Editing an antibody against a polymerase beta nucleotidyltransferase domain

The target was a bacterial polymerase beta nucleotidyltransferase domain-containing protein.

Target sequence: MEYDISLWEKVVEEKRREKEAKRREVLAWAIEALKQYFADKKVKRVFLTGSILKENGFHDFSDIDVAVEGLEEDFFRTLVELEDILGRTVDLIEMEHCCFRREIEQRGLRLK

Starting antibody Fv: VH: DVQLQESGPSLVKPSQTLSLTCSVTGDSISDGRWSWIRKFPGNRLEYMGYVNFRGKTNYNPSLKSRISITRDTSKNQYYLDLNSVTTEDTATYYCANNFLEYWGQGTLVTVSA VL: DIVLTQSPATLSVTPGNSVSLSCRASQSVRTNLHWYQQKSHESPRLLIKFASTLSSGIPSRFSGSGSGTDFTLSINSVETEDFGMYFCQQQYKTPYTFGGGTKLEIK

Predicted structure:
């Protein structure tokens, strides 16, 4: 008795396409929403980083990783507002306290 | 593909509670913001409010304490309750996803004695 | 509340001609202004997001411009399927609000 590997491969590929389509949708909205949100905030630089930027790297449980430098706004208020705007859990990273600062600068998407 | 579908009564009597269901397929309501919007006769649209991924709500102040939006993630459904309706609540009611990109087909609710 | 004022209320056009629809906000919404089309007996359809970004699947004859308080939806070479209602909508500040709409009709 043999499994139908062809059918299983089609199901796996369809789910991969759906997750990638979701990533692109979330990324497109996040870019514009975050640019608009931070435009009038006291913050020096803002980046998107992490799995949202990686083709096929974003899944249902992924946080949106947002990195900030020089944030003078209240951290937890900012976090709550970002999660409300984006409809997803946000990992808000202060670059002053982050060991991955250079990766964020080199591979992140700068929004401000 | 994300699809939203409203369901509920098409006729409600004044002073009763209008209760609607939005059934979602193709996406999980466990993330995002899930909205209710209504369109009055005369083409005026009103954003009523949302429930978000943490179950928190944001309501249009014009609806005061009359509105309640809830969800059931196990059924992938969210709900509108509008209390103490009057004929001025006659409208087509829509549910919509995060950022209002996908909308249901709408359901006309008439409030009449 | 942020009031969105659309003009004109009705716009009559012969197919093949181009048109512009105006939306003015009572205070700045930056670029958090979106455009919807609604045809008779249909739900609203997102055309333009964030003032100028064309939504997926929308014909390139549609375009949007503006920021702050003054926004324009342009339709180049109107087609017969374009007739219907057009609404602007802001998501800058709750409660989110819609404009009163512009009816695009055949001349």
């Amino acid at each position: 008795m043999e499994y139908d590997i062809s059918l299983w491969e089609k199901v796996v590929e369809e789910k991969r396409r759906e997750k990638e389509a979701k990533r692109r949708e979330v990324l497109a909205w996040a870019i514009e929403a975050l640019k608009q949100y931070f435009a009038d905030k006291k913050v020096k630089r803002v980046f998107l980083t992490g799995s949202i930027l990686k083709e096929n790297g974003f899944h249902d449980f992924s946080d949106i990783d947002v990195a900030v430098e020089g944030l003078e706004e209240d951290f937890f208020r900012t976090l709550v507002e970002l999660e409300d705007i984006l409809g997803r859990t946000v990992d808000l990273i202060e670059m002053e306290h982050c060991c991955f600062r250079r990766e964020i600068e080199q591979r992140g998407l700068r929004l401000k | 593909d994300v699809q939203l579908q409203e369901s509920g009564p098409s006729l409600v009597k004044p002073s009763q509670t209008l209760s609607l269901t939005c059934s979602v397929t193709g996406d999980s309501i466990s993330d995002g913001r899930w909205s209710w919007i209504r369109k009055f006769p005369g083409n005026r649209l009103e954003y009523m409010g949302y429930v978000n991924f943490r179950g928190k709500t944001n309501y249009n102040p014009s609806l005061k304490s009359r509105i309640s939006i809830t969800r059931d993630t196990s059924k992938n459904q969210y709900y509108l309750d509008l209390n103490s309706v009057t004929t001025e609540d006659t409208a087509t009611y829509y549910c919509a996803n995060n950022f209002l990109e996908y909308w249901g087909q709408g359901t006309l609710v008439t409030v009449s004695a | 509340d942020i009031v969105l004022t659309q003009s004109p209320a009705t716009l009559s056009v012969t197919p093949g001609n181009s048109v512009s629809l105006s939306c003015r906000a009572s205070q700045s919404v930056r670029t958090n202004l979106h455009w919807y089309q609604q045809k008779s007996h249909e739900s609203p359809r997102l055309l333009i997001k964030f003032a100028s970004t064309l939504s997926s699947g929308i014909p390139s004859r549609f375009s949007g411009s503006g920021s702050g308080t003054d926004f324009t939806l342009s339709i180049n070479s109107v087609e017969t399927e374009d007739f219907g209602m057009y609404f602007c909508q802001q998501q800058y500040k709750t409660p989110y609000t819609f404009g009163g709409g512009t009816k695009l009709e055949i001349k």

However plausible they seem, all structures and binding effects here were computed rather than measured.

The first candidate, H:Y50F/H:R54Q/H:F99I, underperformed the starting design by a wide margin in silico. (H: and L: mark the antibody's heavy and light chains, each numbered sequentially; unprefixed residues are the target's.) H:Y50 had hydrogen-bonded to D84, H:R54 had formed a salt bridge with E83, and H:F99 had rested against W29 and I85. The edits removed a hydroxyl, a positive charge and an aromatic ring together. No reliable pose emerged, and the loss could not be pinned on any one edit.

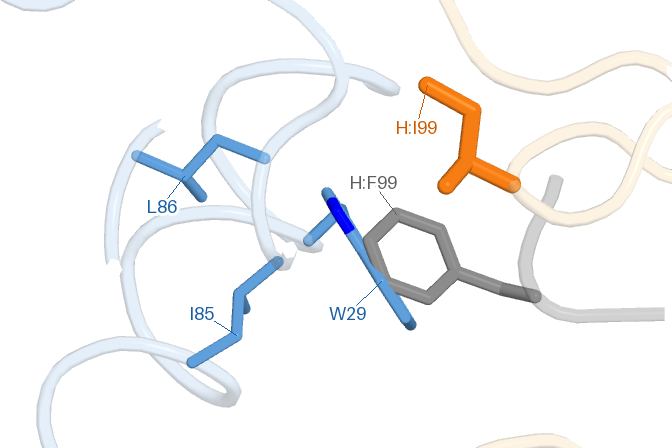
H:F99I is shown near W29, I85 and L86, with the old side chain gray, the new one orange and target residues blue. Here and below, any dashes link polar atoms that lie close in one sampled model; the text follows the consensus of the predictions, so the two can differ.

H:D27W/H:Y102N/L:H34L came out behind in the prediction, with the starting design still the current lead. H:D27 had paired with K22, whereas H:Y102 only grazed E25 and L:H34 only grazed W29. Tryptophan cannot supply the charge for that salt bridge, which made H:D27W a reasonable suspect, but the new complex was too uncertain to check.

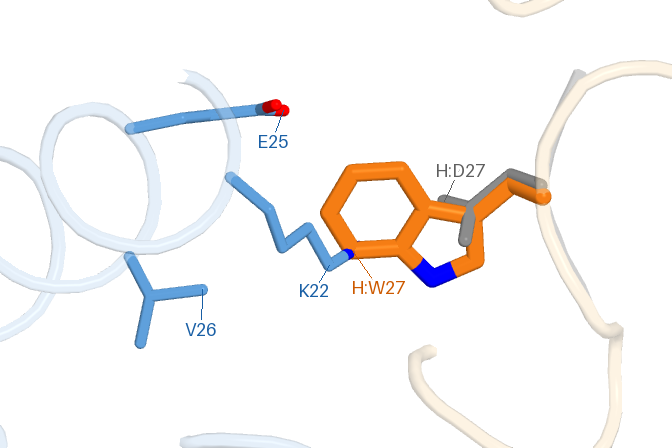
H:D27W is laid onto the earlier pose near K22, E25 and V26.

For H:N52Y alone, the predicted effect was strongly negative. The small amide of H:N52 had hydrogen-bonded to D84. Tyrosine can also donate a hydrogen bond, but from the far end of a bulky ring. Although the candidate could not be placed with confidence, a plausible reading was that this spot in CDR-H2 had little room for a longer side chain.

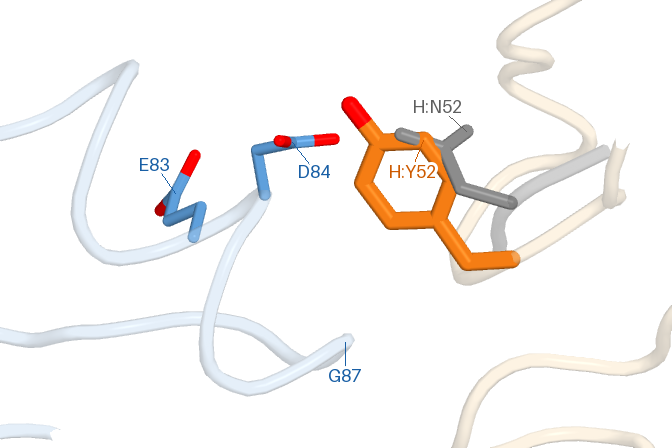
H:N52Y is shown with E83, D84 and G87.

H:Y50I/H:R54I fell far behind the current lead in the prediction. The original residues had engaged the neighboring acids D84 and E83. Isoleucine offers a carboxylate neither a hydrogen bond nor a countercharge, so the edits probably left this acidic patch without suitable partners. The binding geometry remained unresolved.

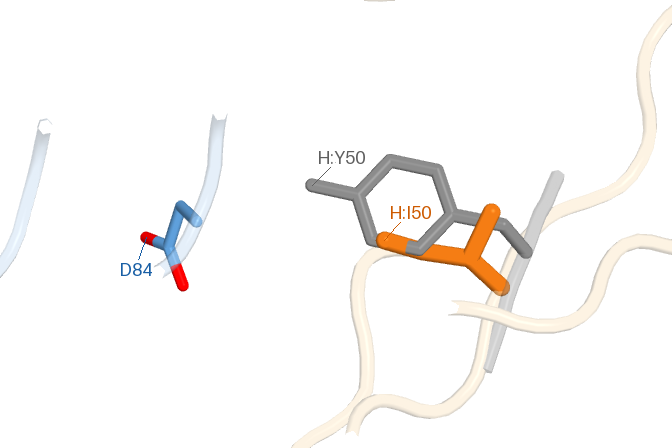
H:Y50I is shown beside D84.

The combination H:D27E/H:F53T/L:F50H underperformed in silico. Glutamate kept the charge that had paired with K22, though at a longer reach. H:F53 had lain against E83, G87 and R88, and L:F50 against W29, E32 and A33. Smaller, more polar replacements might have covered those surfaces less well, but there was no dependable structure to confirm it.

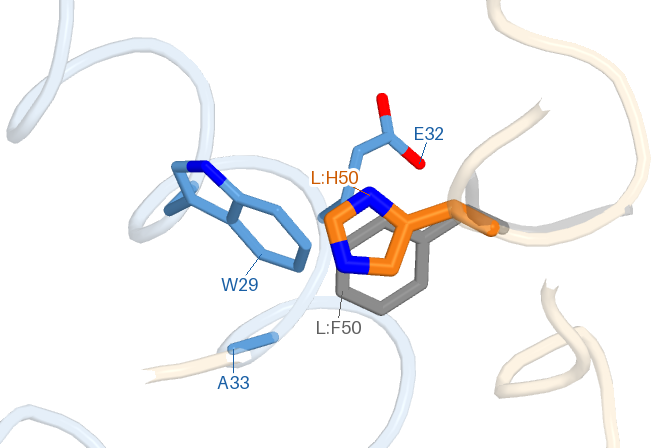
L:F50H is overlaid on the earlier pose with W29, E32 and A33.

Tested by itself, H:Y50F had a negative predicted effect and gave no trustworthy pose. Phenylalanine retained the ring that had leaned on D84 and lacked only the hydroxyl that had bonded to it. This suggested that the hydrogen bond helped hold the starting arrangement. The loss was smaller than in the first candidate, so the other edits there had probably added harm.

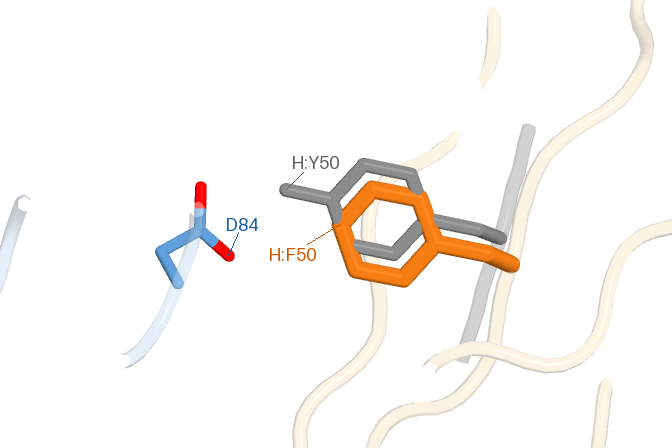
H:Y50F is shown next to D84.

L:T31K outperformed the starting design in silico and became the current lead. The threonine in CDR-L1 had made no consistent contact with the target, while the lysine formed a hydrogen bond with Q36 through backbone. Since the contact involved backbone and no salt bridge appeared, a slight settling of the loop may have mattered more than the added charge.

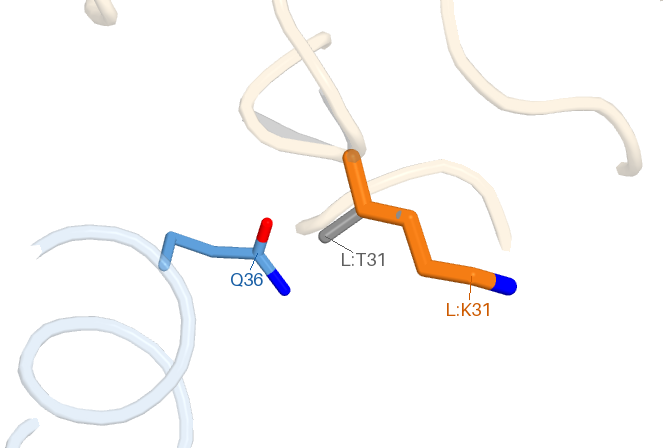
L:T31K is shown beside Q36.

Built on that design, H:E101T/L:V29I/L:T53V came out ahead in the prediction, and all three edits were carried forward. H:E101 had held a negative charge close to E25. Threonine removed that repulsion, hydrogen-bonded to E25 and nestled against it. L:V53 reached E32, where the threonine had made no lasting contact, and position L:29 stayed off the target.

Elsewhere, H:D27 and H:D31 gained packing against K22 and R88, and H:R33 gained a bond to the I85 backbone, while H:Y50 and L:L46 lost their packing against D84 and W29. Relief of the charge clash was an appealing explanation, but no candidate isolated it.

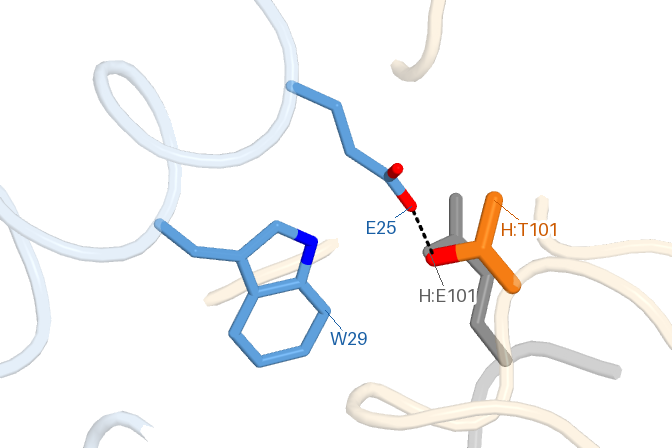
H:E101T is shown with E25 and W29.

With H:F99L, the predicted effect was negative. In the current lead, this CDR-H3 phenylalanine spanned W29 and L86, whereas leucine touched only W29. The backbone bonds from H:R33 to I85 and from H:N98 to L86 also disappeared, as did the packing of H:D27 against K22. Hydrophobicity alone seemed insufficient: the ring's size and flat shape probably helped seat the surrounding loops.

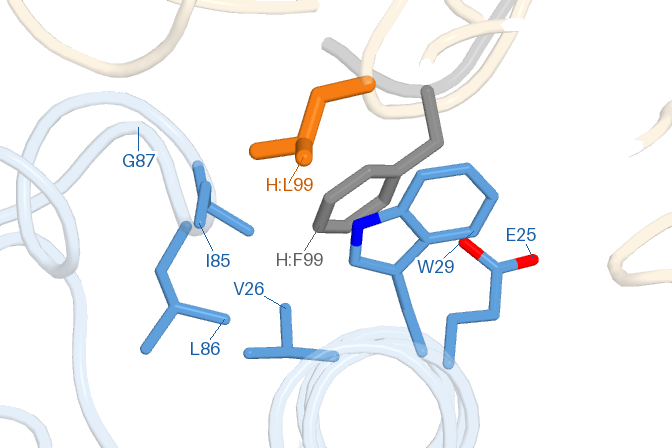
H:F99L is shown among E25, V26, W29, I85, L86 and G87.

H:F53Q/L:F50N underperformed badly in silico, leaving no credible pose. H:F53 had covered E83 and the stretch from G87 to T89, and L:F50 had covered W29, E32 and A33. Even charged residues expose backbone and side-chain carbons on which a ring can rest, and polar amides were probably poor substitutes. Both rings had again been removed together, so their separate importance stayed unknown.

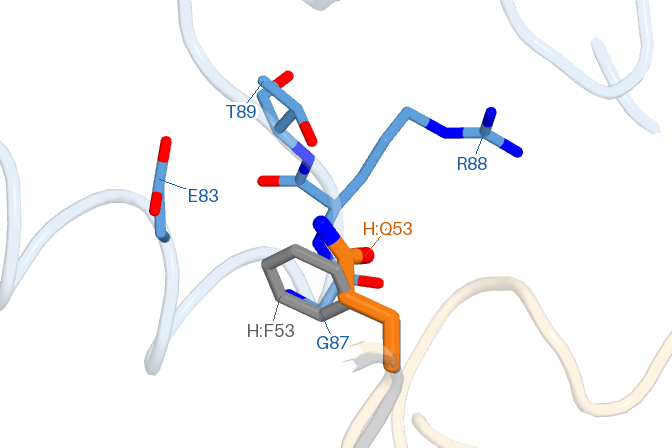
H:F53Q is placed on the earlier pose beside E83, G87, R88 and T89.

H:R33E/H:T101N came out behind the current lead in the prediction. H:R33 had bonded to the backbone of D84 and I85. Glutamate, which cannot donate such bonds, simply lay against G87. Asparagine at H:101 kept the hydrogen bond to E25 but lost the packing. H:N98 and H:F99 both let go of L86, although L:K31 gained packing against Q36. An acid near backbone carbonyls may have been unfavorable, but either edit could have contributed.

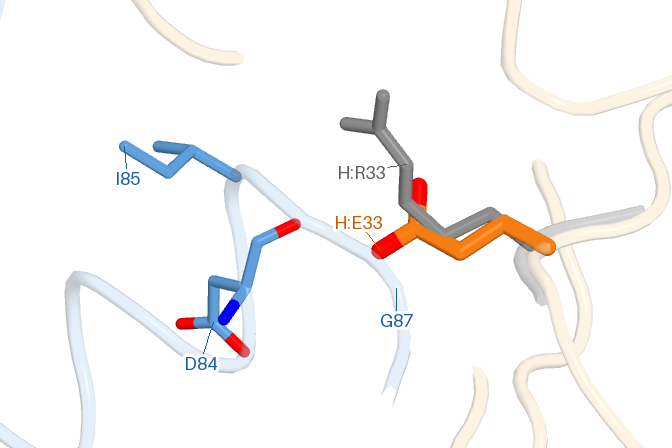
H:R33E is shown with D84, I85 and G87.

The predicted effect of H:N52Q/H:R54L/L:F50H was large and negative. By this point H:N52 only brushed D84, but H:R54 still paired with E83 and L:F50 still lay over W29, E32 and A33. Losing the charge and the phenyl ring could both have hurt, and the longer amide might have crowded CDR-H2. The structure was too uncertain to distinguish these possibilities.

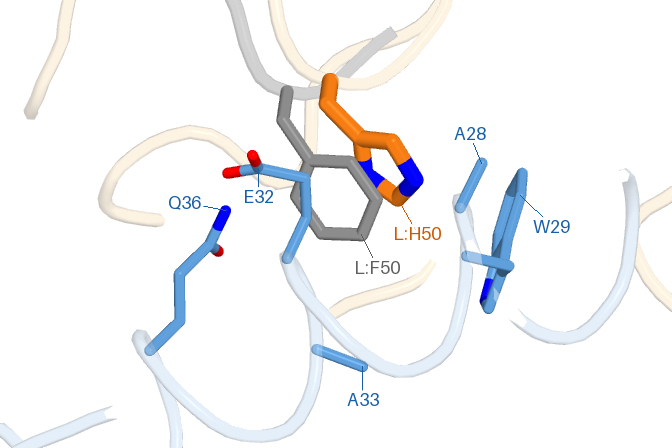
L:F50H is shown near A28, W29, E32, A33 and Q36.

H:D31Q came out about level in the prediction and was not kept. The aspartate had formed salt bridges with K22 and R88, while glutamine merely skimmed F61, G87 and R88. H:Y50 regained its packing against D84, but the H:D27 packing against K22, the H:R33 bond to I85 and the H:T101 bond to E25 were lost. The contacts did not explain the tie, though salt bridges can contribute little when water competes for the charges.

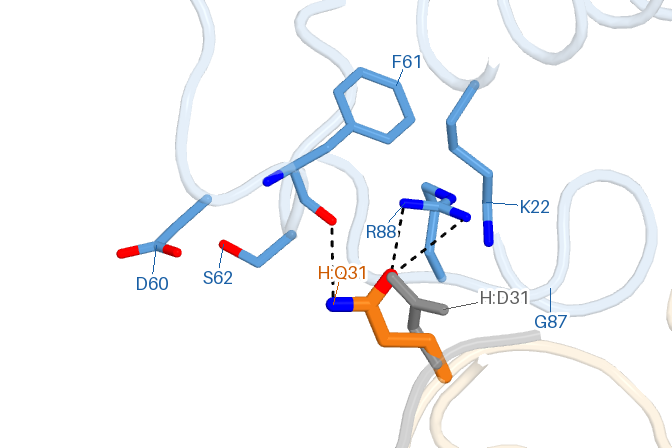
H:D31Q is shown among K22, D60, F61, S62, G87 and R88.

H:D31S/H:Y50F/L:N32R performed about the same as the current lead in silico, which therefore stayed in place. The antibody, however, adopted a different pose. Position H:31 left K22 and R88 for R77, and H:F50 rested against D84 without the hydrogen bond. Position L:32 left Q36, its arginine pairing with E83 and bonding to the V90 backbone. The tie thus said little about whether these edits suited the original arrangement.

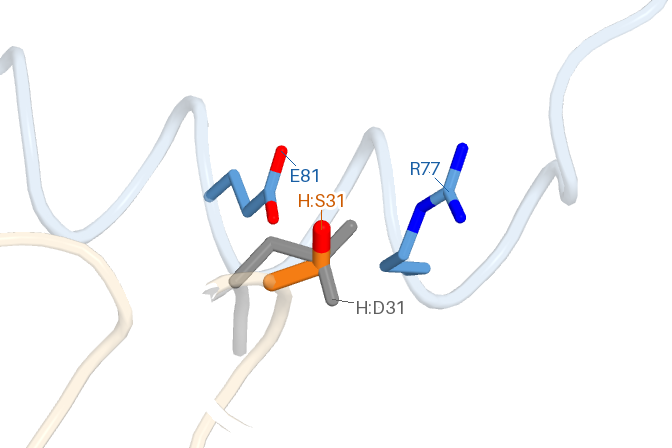
H:D31S is shown near R77 and E81, with the old binder laid onto the new pose.

H:F99I/L:R30S/L:N32L came out far behind in the prediction, with no well-defined complex. The edits removed the ring between W29 and L86, the arginine that paired with D40, and the amide that lay against Q36. Given the earlier leucine result, isoleucine at H:99 was a likely contributor, though the light-chain edits may have deepened the loss.

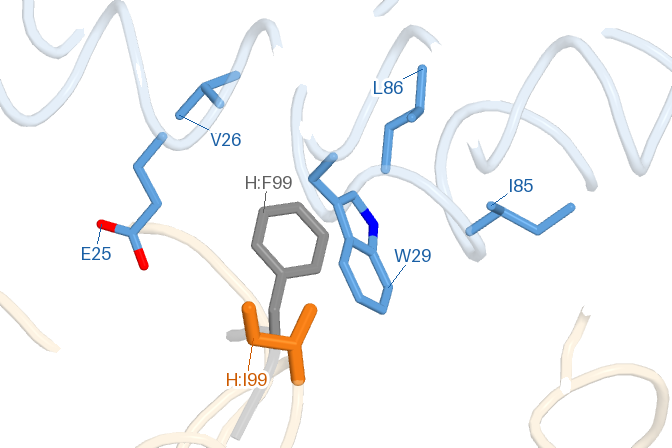
H:F99I is shown with E25, V26, W29, I85 and L86.

For H:N98K/H:Y102W, the predicted effect was sharply negative. H:N98 had hydrogen-bonded to the L86 backbone, and H:Y102 had been only just within reach of E25. Lysine may have put a poorly solvated charge beside the hydrophobic L86, or tryptophan may have disturbed CDR-H3. Neither idea could be checked, because the pose was unreliable.

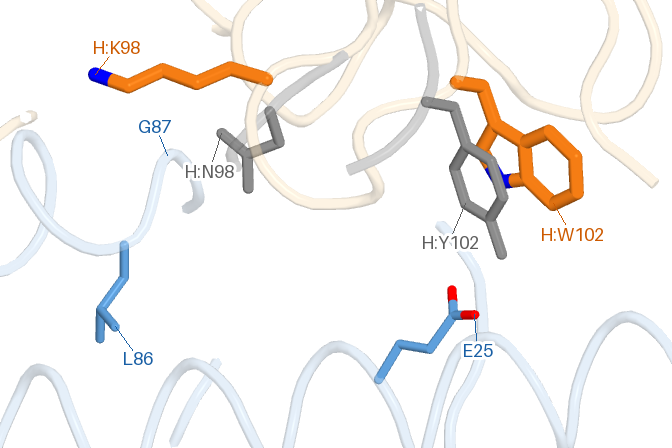
H:N98K and H:Y102W are shown near E25, L86 and G87.

H:R33S/H:N98F outperformed the current lead by a wide margin in silico and replaced it. Position H:33 gave up its bonds to the D84 and I85 backbone. The serine sat against G87 and bonded to its backbone through both main chain and side chain, while H:G32 lost its own bond there. At H:98, phenylalanine traded the hydrogen bond to L86 for packing against L86 and G87.

H:D31 gained packing and a backbone bond with F61, though it came near the like-charged D60 and lost its packing against R88. L:N32 also lost its packing against Q36. Glycine has no side chain and permits a close approach, so the small serine and the new ring may have fitted together around G87. Neither edit was tested alone.

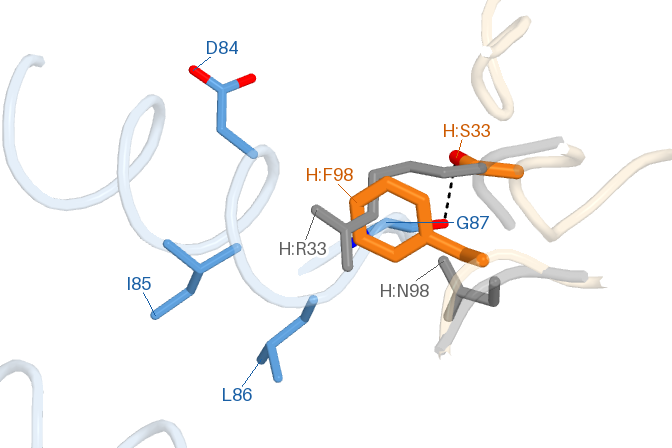
H:R33S and H:N98F are shown with D84, I85, L86 and G87.

This design was the best overall, far ahead of the start in the prediction and with a confidently modelled interface. It carried H:R33S/H:N98F/H:E101T/L:V29I/L:T31K/L:T53V.

Final antibody Fv: VH: DVQLQESGPSLVKPSQTLSLTCSVTGDSISDGSWSWIRKFPGNRLEYMGYVNFRGKTNYNPSLKSRISITRDTSKNQYYLDLNSVTTEDTATYYCANFFLTYWGQGTLVTVSA VL: DIVLTQSPATLSVTPGNSVSLSCRASQSIRKNLHWYQQKSHESPRLLIKFASVLSSGIPSRFSGSGSGTDFTLSINSVETEDFGMYFCQQQYKTPYTFGGGTKLEIK

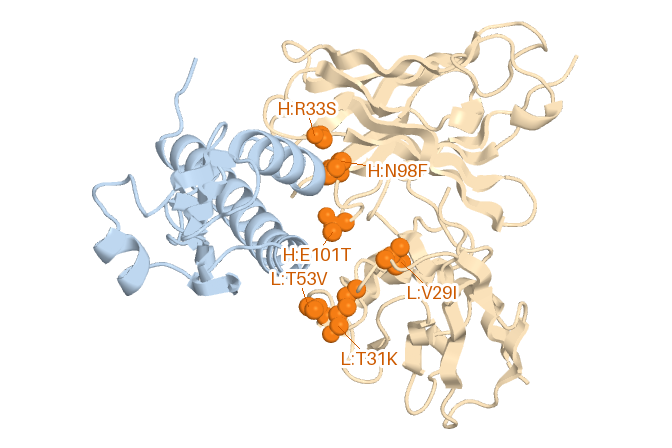
The whole final complex is shown with the target pale blue, the binder pale orange and the side chains that differ from the start as orange spheres.

Taken together, the predictions favored aromatic coverage of the target around W29 and L86. H:F99 spanned E25, V26, W29 and L86, and its ring had the most direct support, since leucine alone did worse. H:F98 covered L86 and G87, with a small hydrogen-bonding serine at H:33 beside it. H:F53 over E83 and G87 to T89, and L:F50 over W29, E32, A33 and Q36, also appeared worth keeping, although they were only changed in combinations.

Around those rings, the predictions favored a neutral hydrogen-bonding residue at H:101 facing E25, lysine at L:31 beside Q36, and complementary charges: H:R54 for E83, L:R30 for D40 and H:D27 for K22. Valine at L:53 against E32 was compatible, and the acid at H:31 appeared replaceable. Tyrosine at H:50 and a small amide at H:52 were preferred near D84 in the starting pose, though neither kept a steady contact in the final model.

The predictions argued against shrinking the rings or making them polar, adding bulk at H:52, and setting hydrophobic residues opposite E83 and D84. On the weaker evidence of combined edits, they also disfavored an acid at H:33 or H:101 and a lysine at H:98.